The target, an acyl-coenzyme A synthetase/AMP-(fatty) acid ligase from Bifidobacterium (possibly just one domain of it), poses a problem of mixed chemistry. Its site spans helices, strands and loops, and places lysines, histidines and aspartates beside isoleucines and a tryptophan. A binder has to cover the nonpolar patches while offering partners to the polar groups it takes out of water.

Target sequence: MMGATIHIDVPKNLLLKANGGQGQVYANAQRAKHLRHKGATIGRDWINQHQPWTPYGRVDIEYEIHYPKRPARADPDNLAPTVKHLVDGLTDAGLWADDDYQHLRRRTYTMGPPTRITGLWRVSIHITPITREEPS

Starting design, an 89-residue minibinder: DDDDDDDNGDAFSAKLVKENGKTYLEIYRASDPTKPVAKHEVTPNTGPVTVEPSDPDYTRVMIEVFDGTVFFTVIDNNDNYYSGSATLQ

Folding the sequences together gives this model.
């Protein structure tokens, strides 16, 4: 089964902060809802373009994170809360049967080049199907 | 002095335009805000719709009203998904 790369733009107003204070709970819930819907819309379109579709059995995933500008200090896994809800959406669409460790084996965050667009992040999701699990 | 190096790339914006008593979503690429890549009527009940873009650099535009917000997605030939939103008045 072929791998895939899906590029998803995320504007600043949809970014989730990692486990903030109680004042962020409602705002983060709305962002999570919109991020999940966004992921589901994208996943359904991807599947529609790749008919007939069979969900991926087991994959390794790289999340290549693109910040708006070249960062002086930035960790790509700071976007993990945002990526989680995008992936929930892809799961809803049927890219894979579930997003547990039996389906999403390795989840790696890497830093990509900047988007060079103010207020805009990009998540490039690189999906590599696992057809065999061999010890080296 | 390389201020142009920091903000190059595709980005899209949208606005709501009222014409003949109907509301339309107009979607523009940032590099050409004078000509929409797509235009489609929206109401609070607009469900998912795929619209053919007027620019051949893009393959599909998806529009939907969800949770009181107009969402749009533009897709190019390189699997780049450009998503944005507009507030429905």
């Amino acid at each position: 089964m072929m791998g895939a790369t899906i590029h998803i733009d995320v504007p600043k107003n949809l970014l989730l902060k990692a486990n903030g204070g109680q004042g962020q709970v409602y705002a983060n819930a709305q962002r999570a809802k919109h991020l999940r819907h966004k992921g589901a819309t994208i996943g359904r379109d991807w599947i529609n373009q790749h008919q007939p579709w069979t969900p991926y059995g087991r994959v390794d995933i790289e999340y290549e994170i693109h910040y708006p500008k070249r960062p002086a200090r930035a960790d790509p896994d700071n976007l993990a809360p945002t990526v989680k809800h995008l992936v929930d959406g892809l799961t809803d669409a049927g890219l894979w049967a579930d997003d547990d460790y039996q389906h999403l084996r390795r989840r790696t965050y890497t830093m990509g080049p900047p988007t060079r667009i103010t207020g805009l992040w990009r998540v490039s999701i690189h999906i590599t199907p696992i057809t065999r699990e061999e010890p080296s | 002095d390389d201020d142009d190096d920091d903000d190059n790339g595709d980005a899209f914006s949208a606005k709501l335009v009222k014409e003949n008593g109907k509301t339309y979503l107009e979607i523009y690429r940032a590099s050409d805000p004078t000509k929409p890549v797509a235009k489609h009527e929206v109401t609070p009940n607009t469900g998912p719709v795929t619209v053919e873009p007027s620019d051949p650099d893009y393959t599909r535009v998806m529009i939907e009203v969800f949770d009181g917000t107009v969402f749009f997605t533009v897709i190019d030939n390189n699997d780049n998904y450009y998503s944005g939103s507009a507030t429905l008045q």

All structures and binding outcomes here come from computation, and none is measured. Every mutation is on the binder, and each mutant is compared with the template, the best design so far, which is initially the starting design.

## Mutant 1

E64V: probably a far worse binder, by prediction. In the template, E64 on binder strand 5 hydrogen-bonds to the target's helical H37. Valine is shorter and cannot make that bond, and the model finds no reliable placement for the mutant.

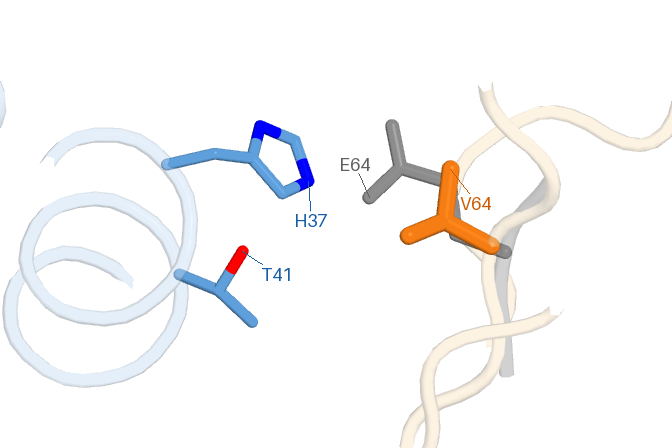
E64V overlaid on the template's pose near target H37 and T41, with the old side chain gray, the new one orange and target residues blue. Here and below, any dashes link polar atoms that lie close in one sampled model; the discussion ignores those that don't recur across predictions.

## Mutant 2

Against the target, the E64A form is predicted to perform far worse than the template. Alanine also gives up the bond to target H37, and docking is again uncertain. Since it lacks valine's branching, the shared problem is more likely the missing carboxylate than crowding.

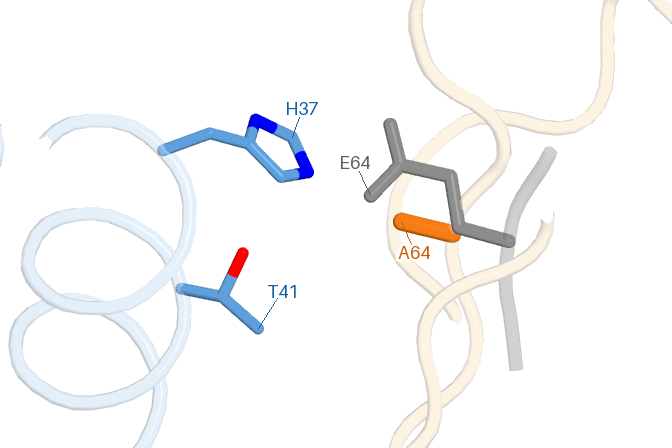
E64A near target H37 and T41.

## Mutant 3

For modelled binding, D67S with S83T is harmful. The binder's loop residue D67 forms a salt bridge with target K33 and a hydrogen bond with H34, while serine only grazes them. On strand 7, threonine keeps S83's hydrogen bond to target K38 and adds one to the backbone of target D9, but no longer packs against K38.

Elsewhere, binder Y81 loses its backbone bond to D9, and a few contacts form, including one from binder N80 to target H7. The lost charge pair may contribute, but the two mutations cannot be separated.

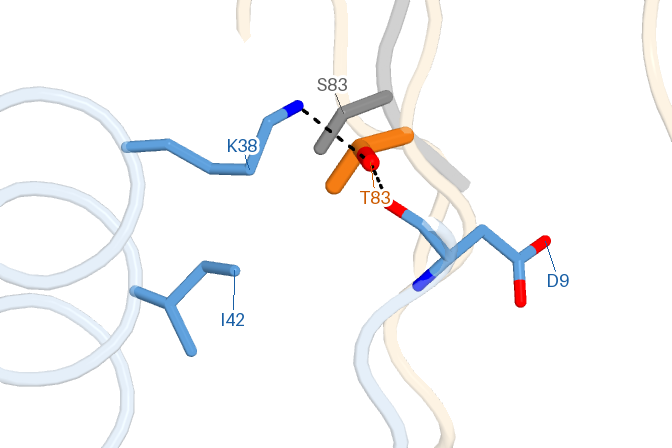
S83T near target D9, K38 and I42.

## Mutant 4

F66I with Y81M: probably a far worse binder in the model. F66, on strand 5, lies against target K33 and H37. Y81, on strand 7, packs against target I6, I42 and D45, hydrogen-bonds to D45, and pairs its backbone with H7 and D9. Both replacements are hydrophobic but lack a flat ring, and no dependable pose emerges. Either loss could be responsible.

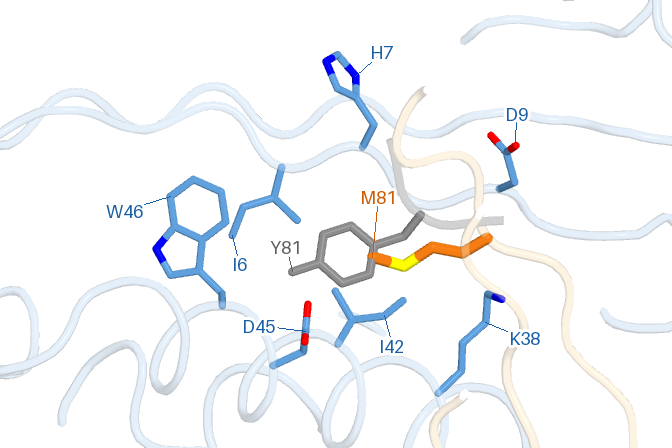
Y81M among target I6, H7, D9, K38, I42, D45 and W46.

## Mutant 5

The D10V and S83H form is expected to perform far worse than the template. Binder D10 sits in a loop and only brushes target I117, whereas S83 packs and hydrogen-bonds with target K38. A bulky histidine may not fit where serine does, but the mutant cannot be placed with confidence and D10V may share the blame.

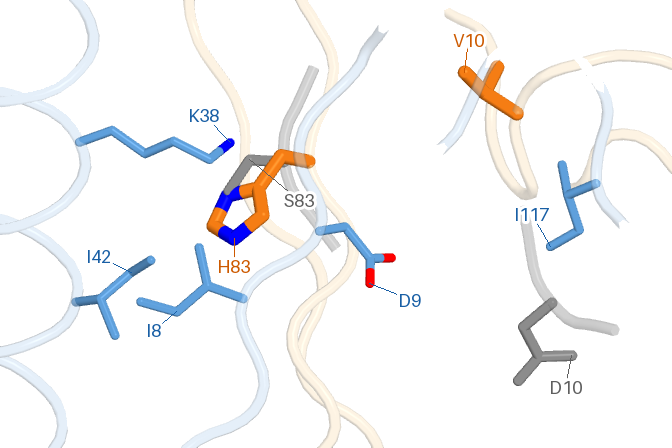
S83H and D10V with target I8, D9, K38, I42 and I117.

## Mutant 6

Y81H is harmful to predicted binding. The binder adopts a different pose, in which histidine just packs against target H7. Gone from this position are the contacts with target I6, I42 and D45 and the backbone pairing. As a single mutation, it suggests that a smaller, more polar ring cannot match tyrosine's combination of nonpolar surface and a far-reaching hydroxyl.

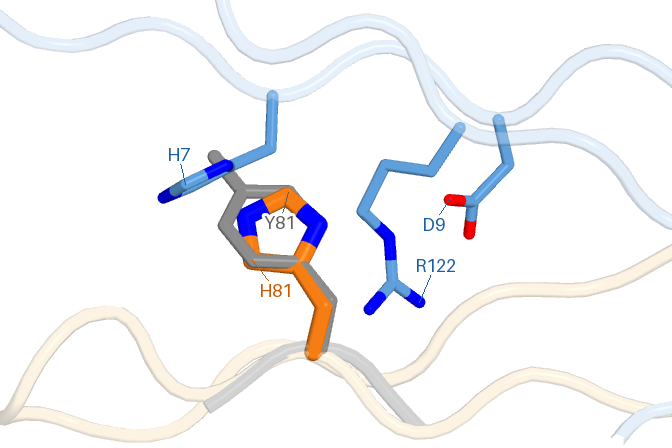
Y81H with the template laid onto the new pose, near target H7, D9 and R122.

## Mutant 7

N8Q with E64A: by the model's estimate, a far worse binder. The binder's loop residue N8 has only glancing contact with target R116 and I117, and E64A again removes the bond to target H37. The pose is unresolved, as with E64A alone, so lengthening the amide at position 8 brings no evident rescue.

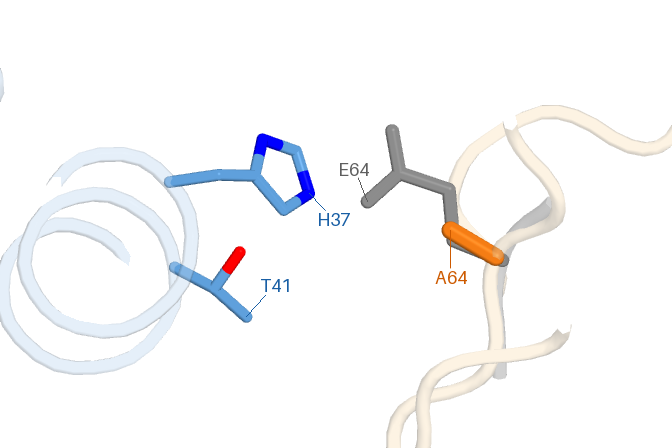
E64A overlaid on the template's pose near target H37 and T41.

## Mutant 8

The N8D and Y81F form is computed to perform far worse than the template. N8D puts a negative charge at a marginal contact near target R116. Y81F keeps the ring but removes the hydroxyl that can bond to target D45. No credible complex results. The hydroxyl is a plausible cause, although this pair does not isolate it.

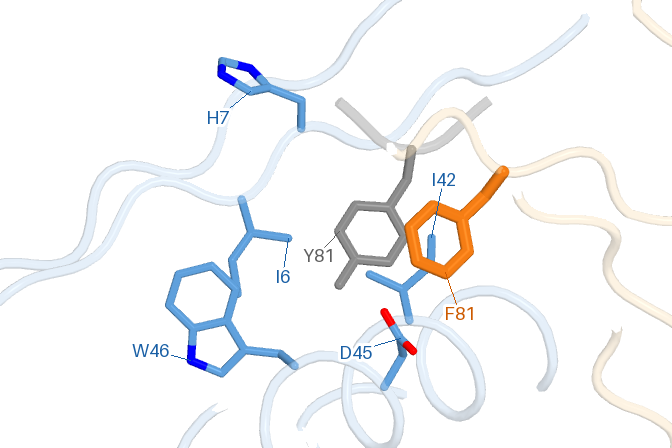
Y81F among target I6, H7, I42, D45 and W46.

## Mutant 9

For predicted binding, F71D is beneficial. F71, on binder strand 6, packs against target H34, whereas the aspartate makes no persistent target contact. The pose shifts, so that binder E64 now packs against target H37 and Y81 loses its backbone bond to target D9.

These contacts do not readily explain the gain. Perhaps removing the ring lets the binder settle better, or an acid suits a helix face carrying K33 and K38. F71D is carried forward as the new template.

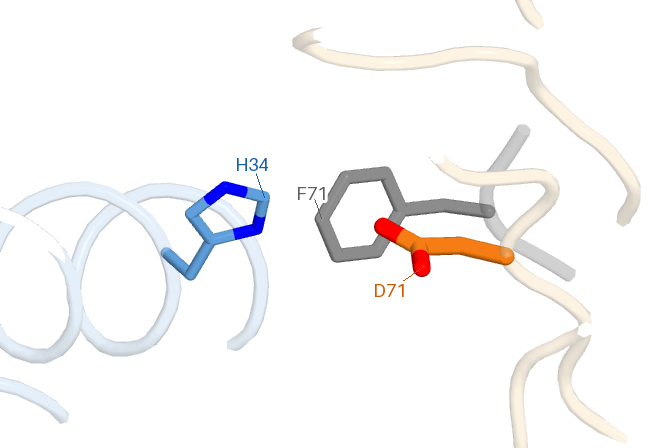
F71D near target H34.

## Mutant 10

R60Q: probably a far worse binder than the new template, as modelled. R60, on strand 5, forms a salt bridge with target D45 and packs against Q49 on the same helix. Glutamine can donate hydrogen bonds but is shorter and uncharged, and the model cannot settle on a pose.

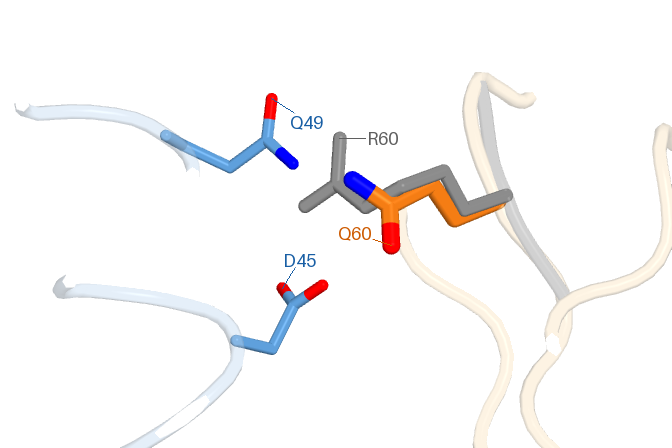
R60Q overlaid on the template's pose near target D45 and Q49.

## Mutant 11

Against the target, the R60M form is predicted to perform far worse than the template. Methionine resembles arginine's flexible stem but offers target D45 no charged partner. Placement is again uncertain, suggesting that a chain able to pack against Q49 is not enough.

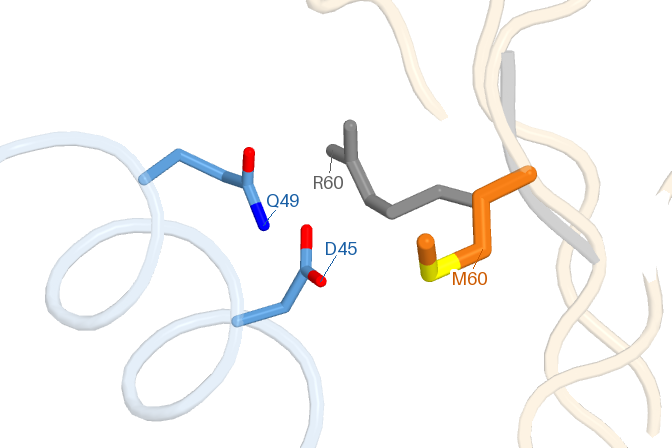
R60M overlaid on the template's pose near target D45 and Q49.

## Mutant 12

D4F with S83D is very harmful to computed binding. The binder's loop residue D4 skims target R116, and phenylalanine finds no lasting contact. In this template, S83 hydrogen-bonds to target K38 and the backbone of target D9. Aspartate forms a salt bridge with K38 but loses the bond to D9, and binder E64 stops packing against target H37.

A new charge pair is thus no guarantee of a predicted gain. Placing an acid near D9 may be costly, though D4F could also contribute.

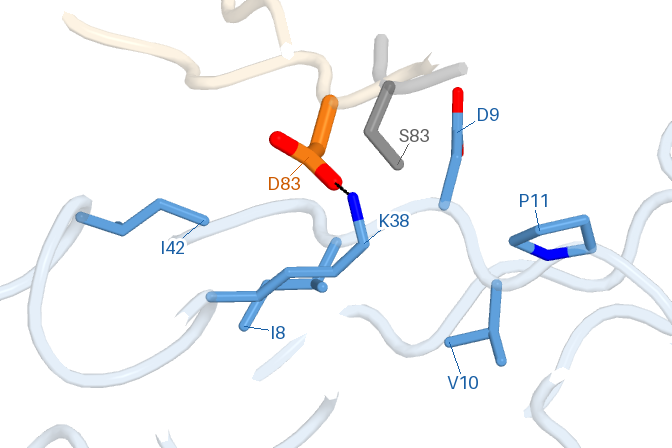
S83D among target I8, D9, V10, P11, K38 and I42.

## Mutant 13

D79G with Y81F: expected to be a far worse binder. Both positions lie on strand 7, where D79 packs against target W46, and Y81 packs against target I42, D45 and W46 and hydrogen-bonds to D45. Glycine removes a side chain and may loosen the strand, while phenylalanine lacks the hydroxyl. No trustworthy pose is found, again with Y81F present but not isolated.

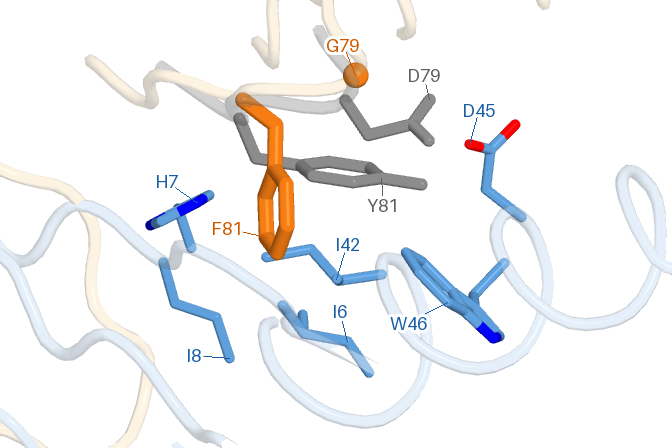
Y81F and D79G overlaid on the template's pose near target I6, H7, I8, I42, D45 and W46.

## Mutant 14

In the model, the R60F form performs far worse than the template. A rigid ring replaces the salt bridge to target D45 and the flexible packing against Q49, and docking is unreliable. Amide, thioether and aromatic replacements all fare alike, which points to arginine's positive charge and reach as the features that matter.

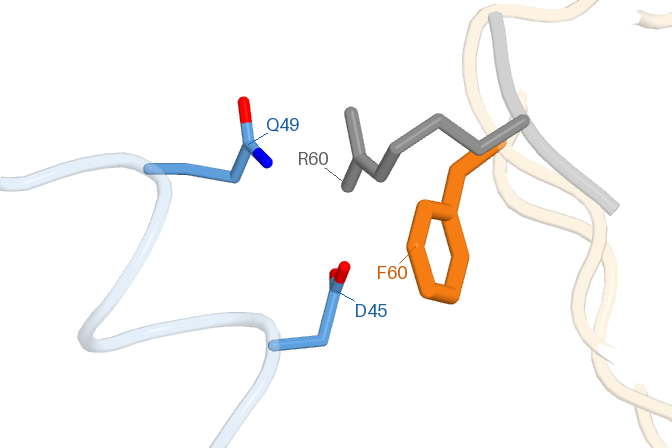
R60F overlaid on the template's pose near target D45 and Q49.

## Mutant 15

For predicted binding, F66H with Y82R is harmful. F66 spans target K33, H34 and H37, whereas histidine packs and hydrogen-bonds only with H34. On strand 7, Y82 lightly touches target D9 and R122. Arginine packs against target H7 and R122, bringing two positive charges close together.

Binder D71 gains a hydrogen bond to H34, while D67 loses its bonds to K33 and H34. Reduced helix coverage and charge repulsion are both plausible costs.

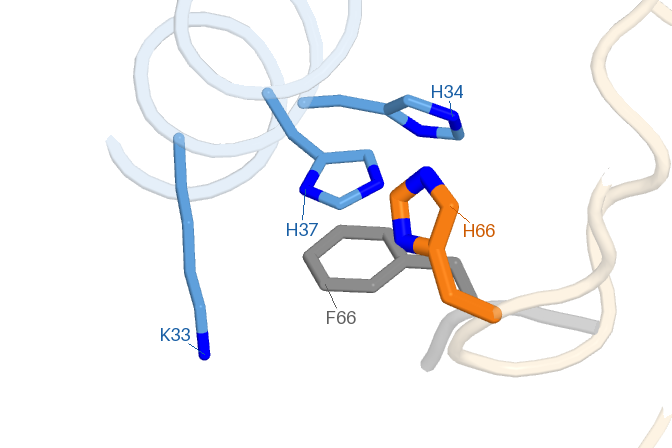
F66H near target K33, H34 and H37.

## Mutant 16

D5G with M62L: probably a far better binder, by prediction. The binder's loop residue D5 has no stable target contact, and glycine only grazes target R116. On strand 5, leucine packs against target D45 as methionine does. Binder T69 and D71 now pack against target H34, and D71 hydrogen-bonds to it, while D67 loses its bonds to K33 and H34.

The mutated residues' own contacts hardly account for so large a gain. The less flexible leucine may seat the strand better, or glycine may free the loop, but neither is tested alone. Both join F71D in the template.

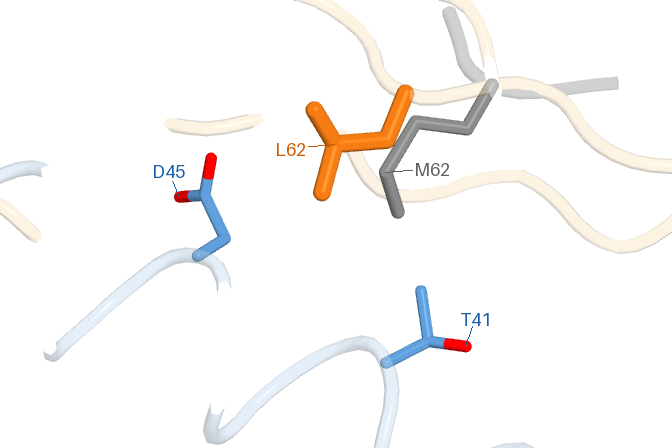
M62L near target T41 and D45.

## Mutant 17

The E64K and Y81R form is predicted to perform far worse than the template. E64K reverses the charge of the residue that bonds and packs with target H37. Y81R removes a ring that now touches target I6, I42, D45 and W46 and hydrogen-bonds to D45 and the W46 backbone. Arginine could in principle pair with D45, but no convincing pose appears, and either mutation may be the cause.

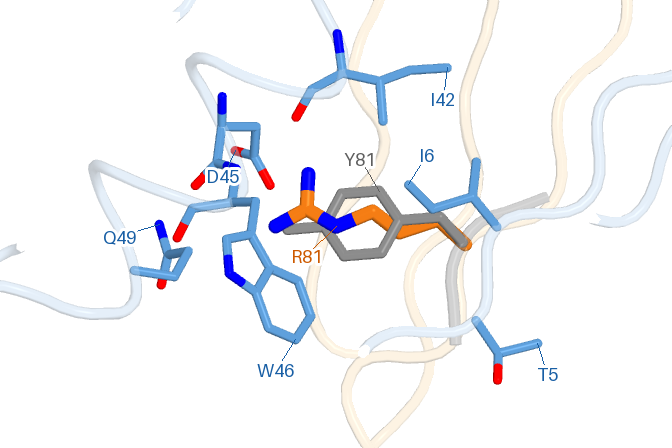
Y81R overlaid on the template's pose near target T5, I6, I42, D45, W46 and Q49.

## What the target wants

The best design overall is mutant 16, carrying D5G, M62L and F71D. It is predicted to bind far better than the starting design, with a confidently modelled interface.

Final sequence: DDDDGDDNGDAFSAKLVKENGKTYLEIYRASDPTKPVAKHEVTPNTGPVTVEPSDPDYTRVLIEVFDGTVDFTVIDNNDNYYSGSATLQ

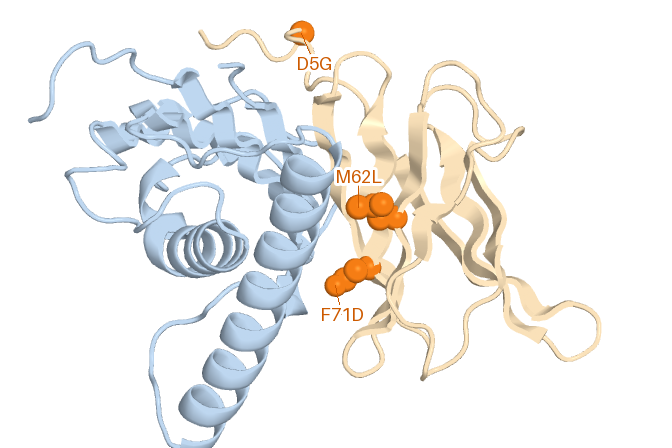
The final complex, with the target pale blue, the binder pale orange and side chains that differ from the start as orange spheres.

The predictions favor a binder that meets the target's helix with matched polar groups while pairing backbone with its strand. On binder strand 5, they favor arginine at 60 for target D45 and glutamate at 64 for target H37, both supported by single mutations. Leucine at 62 packs against D45, and phenylalanine at 66 covers K33, H34 and H37, although neither choice is tested in isolation. On strand 6, aspartate is preferred to phenylalanine at 71, and in the final model it bonds to target H34 and forms a salt bridge with K38.

On strand 7, the predictions favor tyrosine at 81, with its ring against target I6, I42 and W46 and its hydroxyl available to D45. A small serine at 83 bonds to target K38, though its replacements are tested only in pairs. The backbones of these two residues pair with target T5, H7 and D9.

The changes to avoid, by prediction, are uncharged residues at 60, small nonpolar ones at 64 and replacement of the tyrosine at 81. More tentatively, the models disfavor extra bulk or charge at 83 and a positive charge beside target R122.